# A nanobody against a ureidoglycine aminohydrolase cupin domain

The starting design is a 119-residue nanobody whose position on its target cannot be modelled with confidence. That target is an (S)-ureidoglycine aminohydrolase cupin domain-containing protein from Pseudomonadota. All structures and binding effects here come from computation, not measurement.

Target sequence: MSILTIVDFSAPAKESSEYMPKAEAVLAGDPLQMVHTHFASPCGQLAAGTWEGTCGQWAVNFTESEYCEILEGVSVIRDADGVAKTVRAGDRFLIPAGFKGTWEVVEPCRKVFVSVEFKG

Starting design: EVQLVESGGGLVQPGGSLRLSCAASGFTFSGYVMSWVRQAPGKGLEWIGRIMPFGSTNYNPSLKSLVTISRDNSKNTLYLQMNSLRAEDTATYYCARYSRRDKKLYYIWGQGTTVTVSS

Predicted structure:
Amino acid sequence: MSILTIVDFSAPAKESSEYMPKAEAVLAGDPLQMVHTHFASPCGQLAAGTWEGTCGQWAVNFTESEYCEILEGVSVIRDADGVAKTVRAGDRFLIPAGFKGTWEVVEPCRKVFVSVEFKG
Amino acid sequence: EVQLVESGGGLVQPGGSLRLSCAASGFTFSGYVMSWVRQAPGKGLEWIGRIMPFGSTNYNPSLKSLVTISRDNSKNTLYLQMNSLRAEDTATYYCARYSRRDKKLYYIWGQGTTVTVSS
């Protein structure tokens, strides 16, 4: 395969999508999100790109595992018991499938993501 | 107090270009999605587009080729560049702070600036 098949996240994304959490999941603010998809496998098990979100807090229930690298801003992730993890520019982590809790954007936040959902 | 003040409107000839500005105060501008909306005489409101804090944009498909939204967070200023203007672009143009909750749109609006496209 050609070197041109390598997906460069510095290039313009092929698809961008605006997201808002469902109203019942929003706990605070108006957390508008934009996803810039750079890669999506045909089988649907792998997606990668960048994400940005505005200030707000919403409930999350991850059905896929997601690697995250925060590029800018501040977010706070909380589990069901309210235990918090604050993430900032430079932080790298993976949210495993099955995680439930909340995501709060404290300062407008951008991240690189790779999400994987195994279908067996 | 949240304030949005539009400027840069006026009379322009068909085919011309115009850049509108919106000065924001009373809130942390860099943290909000901002929008432009217009209203032609005798018509309803028409959404032009919105811009995220980091500069990503989403436009009304019918206007996408004619407009560009940008922002300067260090100056608390929102911009609308309009090109190849036609008579149907005559309208009052409003800057708005975008908010959406419970599937309803909530805007805080400026006073508007009027653009007239006429020869």

Numbering runs sequentially along each chain and follows no antibody scheme. Each variant is built from and compared with the parent, meaning the best design so far.

## The binder's CDR2 and CDR3 loops

Phe54→Ile, in CDR2, probably leaves the binder holding the target less tightly. A branched aliphatic side chain replaces an aromatic ring, but neither design can be placed reliably, so contacts cannot explain the loss.

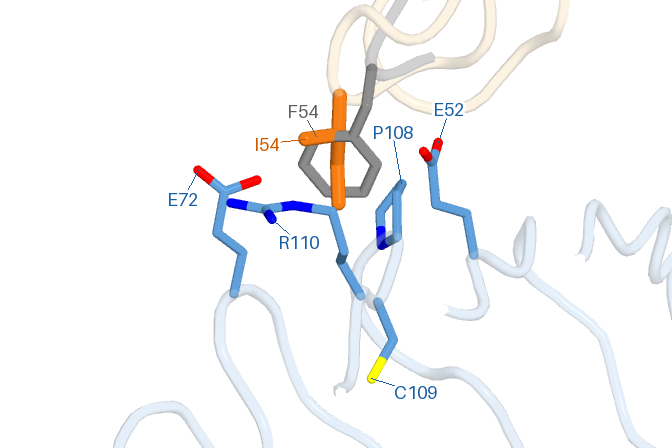
Phe54→Ile, with the old side chain in gray, the new one in orange, and target Glu52, Glu72, Pro108, Cys109 and Arg110 in blue. The close-ups each come from a single predicted structure, whose polar contacts are dashed; the text goes by what most predictions agree on, which may be fewer bonds.

Predicted affinity after Met52→Ile in CDR2 and Arg100→Asn in CDR3 stands below that of the parent. The placement is still uncertain, and the two effects cannot be separated.

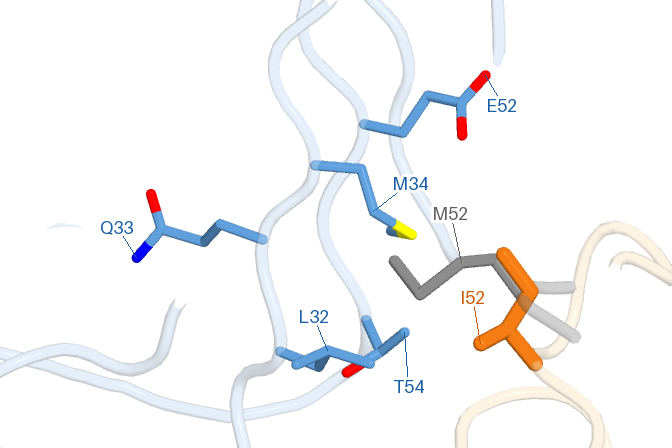
Met52→Ile with target Leu32, Gln33, Met34, Glu52 and Thr54.

Pairing Met52→Trp with Arg101→Ile seems to leave computed affinity about intact. Again there are no dependable contacts to interpret, and the starting design remains the parent.

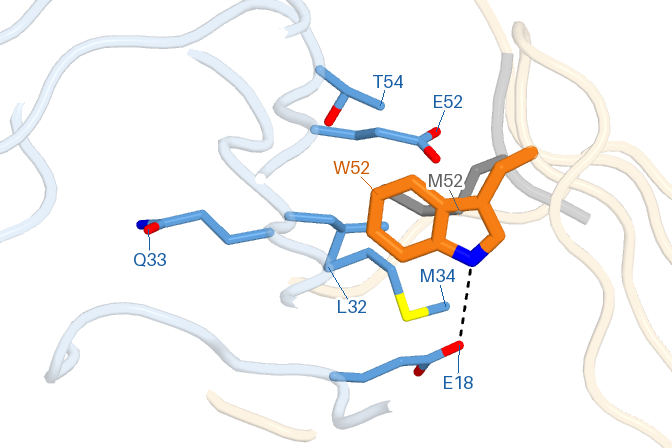
Met52→Trp with target Glu18, Leu32, Met34 and Glu52.

## Around target Pro108 and Asp30

Introducing Gly31→Asp into CDR1 greatly raises predicted affinity. The binder now takes a definite position, with Asp31 resting against target Pro108. Glycine is flexible and has no side chain, so its replacement may add contact surface, steady the loop, or both. This variant becomes the parent.

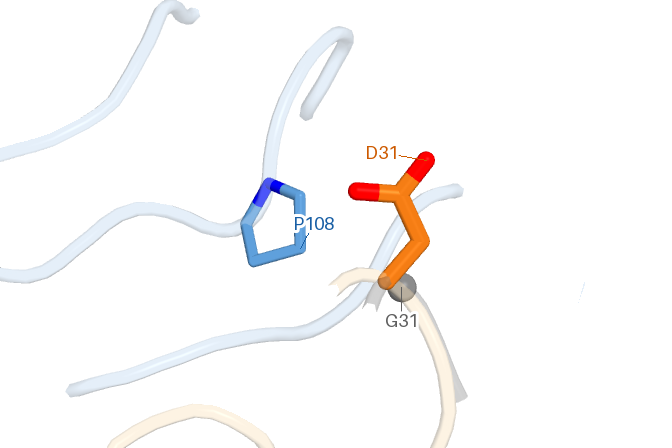
Gly31→Asp with target Pro108.

With Arg100→Lys applied, binding is expected to be roughly maintained. Arg100 lies against target Met20 and Asp30 and hydrogen-bonds to the latter through its backbone. Lysine only grazes them, and binder Tyr98 loses contact with target Leu32. Retaining a positive charge near the aspartate may be enough here. The parent keeps arginine.

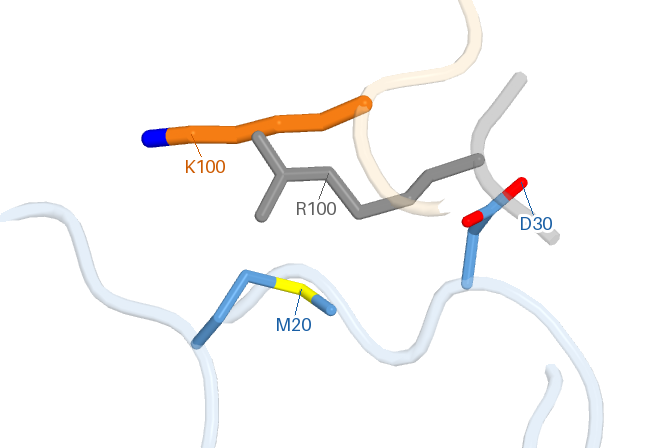
Arg100→Lys with target Met20 and Asp30.

The predicted effect of Pro53→Ala with Lys103→Leu is that binding gets much weaker. In the parent, Pro53 sits against target Thr54 and Pro108, while Lys103 in CDR3 makes no lasting contact. The variant has no well-defined placement. Losing the rigid proline ring is the more plausible cause, although this pair does not isolate it.

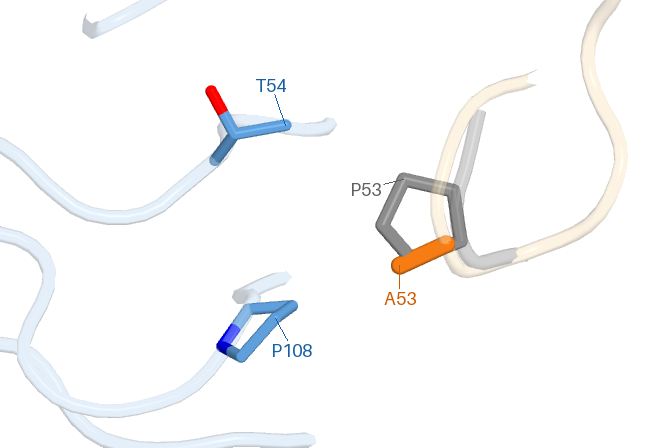
Pro53→Ala with target Thr54 and Pro108.

## CDR2 and the target's strands

Together, Asp31→Arg and Met52→Phe are predicted to leave the binder gripping the target more tightly. Arg31 keeps the contact with target Pro108 and adds a hydrogen bond to the backbone of target Val106. Phe52 covers target Leu32, Gln33, Met34 and Glu52, as methionine does, and also reaches target Glu18.

Elsewhere, the backbones of binder Phe54 and Ser56 gain hydrogen bonds to target Glu52, and binder Arg101 gains one to the backbone of target Gly29. CDR2 may be seated more snugly, but neither substitution can be credited alone. Both are carried forward.

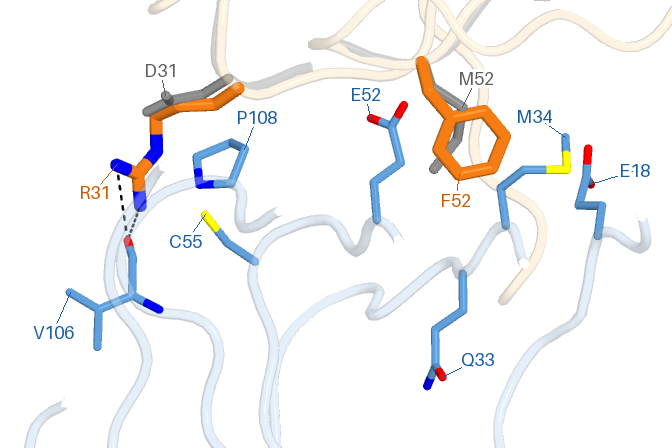
Met52→Phe and Asp31→Arg with target Glu18, Gln33, Met34, Glu52, Val106 and Pro108.

Modelled affinity after Arg50→Ser stands about level with that of the parent. Arg50 forms a salt bridge with target Glu18, whereas serine makes no persistent contact. Binder Tyr98 picks up a hydrogen bond to that glutamate, which may compensate. The parent retains Arg50.

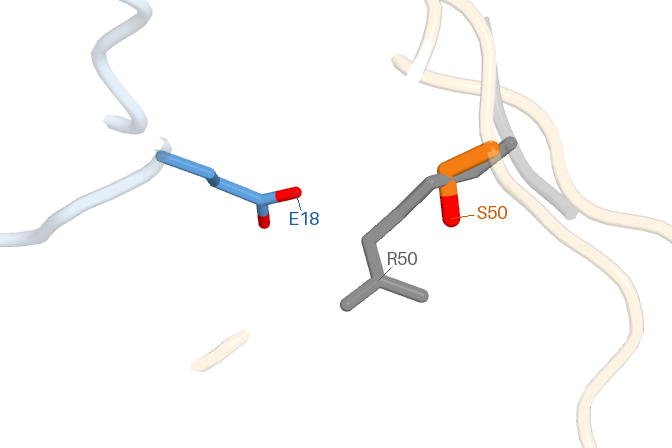
Arg50→Ser with target Glu18.

Ser56→Asn seems to diminish predicted affinity sharply. Ser56 nestles against target Met34 and Glu52 and hydrogen-bonds to target His36 and Glu52. Asparagine still bonds to both, but loses the packing against Glu52 and the additional bond made through the binder backbone. Binder Arg31 also loses its bond to target Val106. The larger amide probably displaces a closely fitted loop, so even an exchange between small polar residues can be costly.

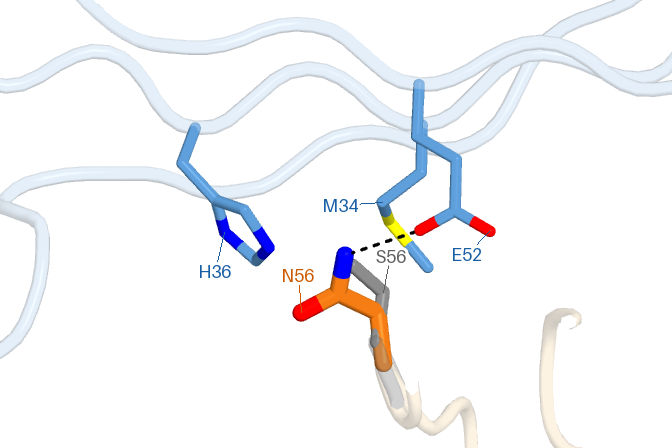
Ser56→Asn with target Met34, His36 and Glu52.

Introducing Asn58→Tyr lowers the binder's computed affinity. A hydrogen bond to target Glu18 gives way to simple packing, and the backbone of binder Ser56 loses its bond to target Glu52. A bulky ring appears to be a poor replacement for an amide beside this carboxylate.

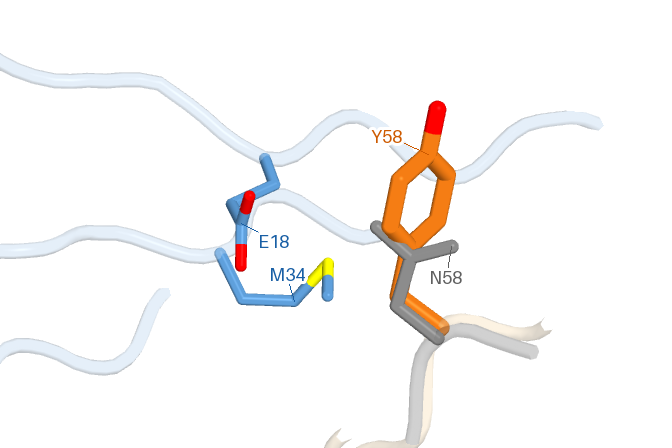
Asn58→Tyr with target Glu18 and Met34.

With Arg50→Tyr and Phe54→Tyr applied, binding is expected to be reduced. Tyr50 trades the salt bridge with target Glu18 for a hydrogen bond, and binder Phe52 exchanges its contact with that glutamate for one with target Thr54. Tyr54 retains the phenylalanine's contacts and adds a hydrogen bond to the backbone of target Pro108. The contacts do not clearly explain the decline, since Arg50→Ser removes the same salt bridge at little cost.

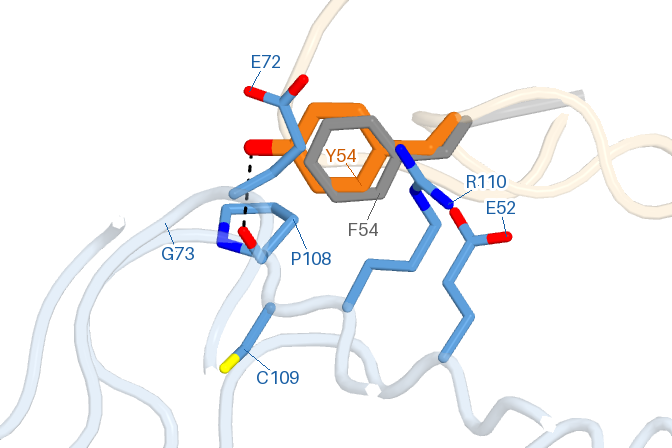
Phe54→Tyr with target Glu52, Glu72, Gly73, Pro108, Cys109 and Arg110.

The modelled effect of Phe54→Ser is that binding gets far weaker. The parent's ring lies across target Glu52, Glu72, Pro108, Cys109 and Arg110, while serine offers only a hydrogen bond to Glu52. Binder Ser56 also loses its contact with target Met34 and its backbone bond to target Glu52. The broad ring probably both fills this surface and supports the neighbouring loop, which would fit the earlier loss with isoleucine.

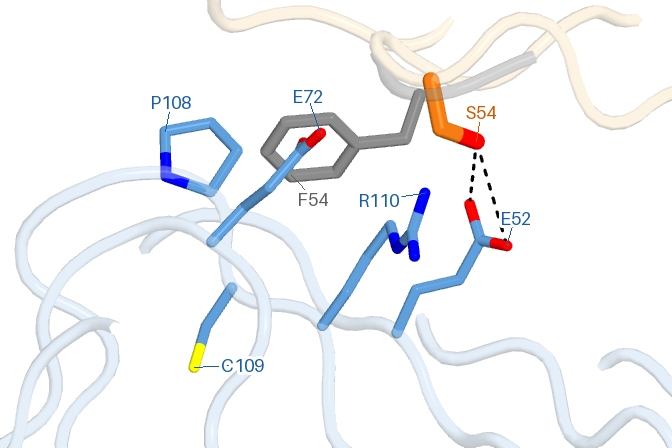
Phe54→Ser with target Glu52, Glu72, Pro108, Cys109 and Arg110.

Phe54→Met with Ser56→Asn is predicted to leave the binder attached far less tightly. Both parent residues engage target Glu52, but the variant cannot be positioned with any certainty. Because Ser56→Asn is very damaging alone, the pair says little about methionine.

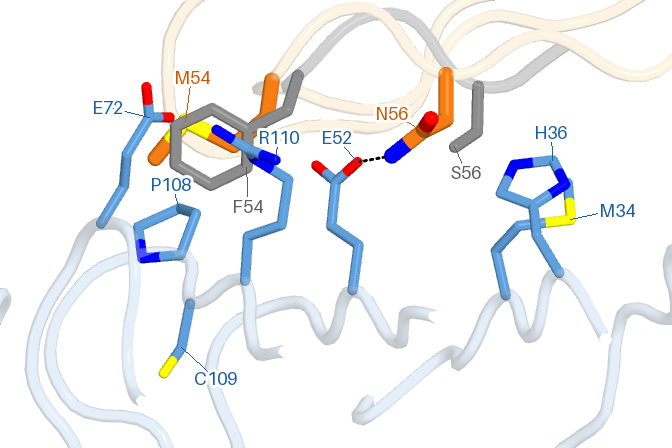
Phe54→Met and Ser56→Asn with target Met34, His36, Glu52, Glu72 and Pro108.

Computed affinity after Pro53→Phe stands far below that of the parent. Proline fits against target Thr54 and Pro108, whereas phenylalanine yields no reliable arrangement. Taken with the alanine variant, this suggests that the position needs proline's compact shape and backbone constraint more than hydrophobic bulk. The parent is unchanged.

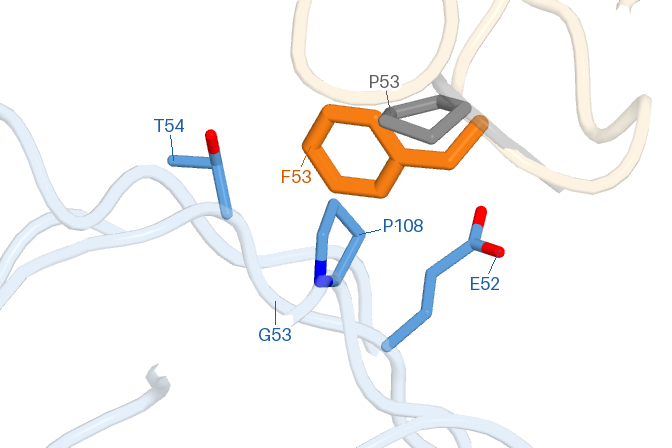
Pro53→Phe with target Glu52, Gly53, Thr54 and Pro108.

## The target loop carrying Asp30 and Leu32

Val33→Trp, in CDR1, seems to diminish modelled affinity. Valine touches target Leu32, and tryptophan extends further to target Thr54 and Asp30, hydrogen-bonding to the latter. Binder Tyr98 and Arg100 also engage that aspartate, the arginine through a salt bridge. However, Tyr98 leaves target Leu32, and binder Phe54 and Ser56 lose their backbone bonds to target Glu52. The large indole may gain local contacts at the expense of CDR2's fit, and it is not kept.

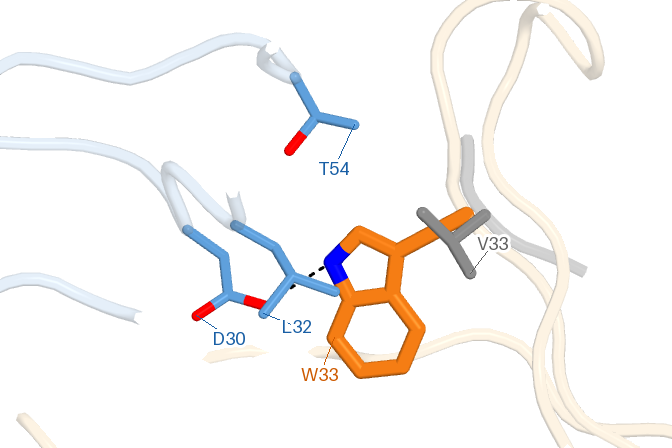
Val33→Trp with target Asp30, Leu32 and Thr54.

Introducing Tyr98→Arg into CDR3 raises predicted affinity. Arginine preserves tyrosine's contact with target Leu32 and adds a salt bridge to target Asp30, with which binder Arg100 also pairs. In exchange, Arg100 leaves target Leu32, and binder Ser99 and Arg101 lose their hydrogen bonds to target Asp30 and Gly29, respectively. Arginine plausibly suits this spot because its aliphatic stem can meet the leucine while its charged tip meets the aspartate. The substitution is kept.

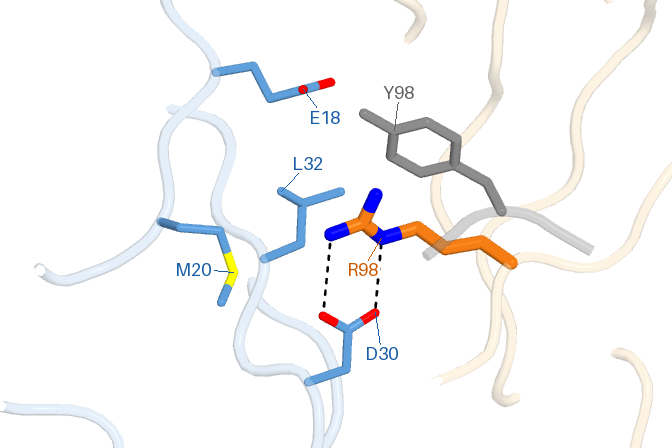
Tyr98→Arg with target Glu18, Met20, Asp30 and Leu32.

## The whole interface

The best design overall differs from the start by Gly31→Arg (by way of aspartate), Met52→Phe and Tyr98→Arg. It is predicted to bind far more tightly than the starting design, and its interface is modelled with confidence.

Final design: EVQLVESGGGLVQPGGSLRLSCAASGFTFSRYVMSWVRQAPGKGLEWIGRIFPFGSTNYNPSLKSLVTISRDNSKNTLYLQMNSLRAEDTATYYCARRSRRDKKLYYIWGQGTTVTVSS

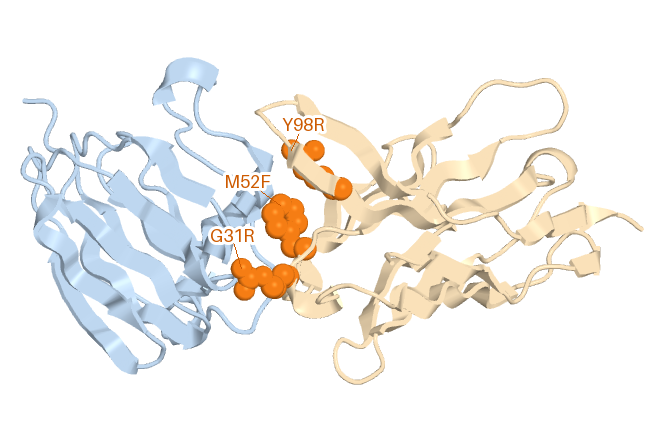
The final complex, with the target in pale blue, the binder in pale orange, and side chains that differ from the start as orange spheres.

The predictions favor a binder centred on a closely fitted CDR2. This loop presents aromatic Phe52 over target Leu32 to Met34, rigid Pro53 against target Thr54 and Pro108, and aromatic Phe54 along target Pro108 to Arg110. Small, polar Ser56 bonds to target His36 and Glu52, and the amide of Asn58 bonds to target Glu18. The salt bridge from binder Arg50 appears dispensable.

Around that core, they favor a side chain at binder position 31 that reaches target Pro108, with either charge accommodated. They also favor compact Val33 beside target Leu32, and positive residues at binder positions 98 and 100 facing target Asp30.

They disfavor glycine at binder position 31, replacing Pro53, removing the ring at 54, and adding bulk at 33, 56 or 58. Several variants predicted to bind more weakly lose hydrogen bonds between the CDR2 backbone and target Glu52, so a new contact seems most useful when it leaves those bonds in place.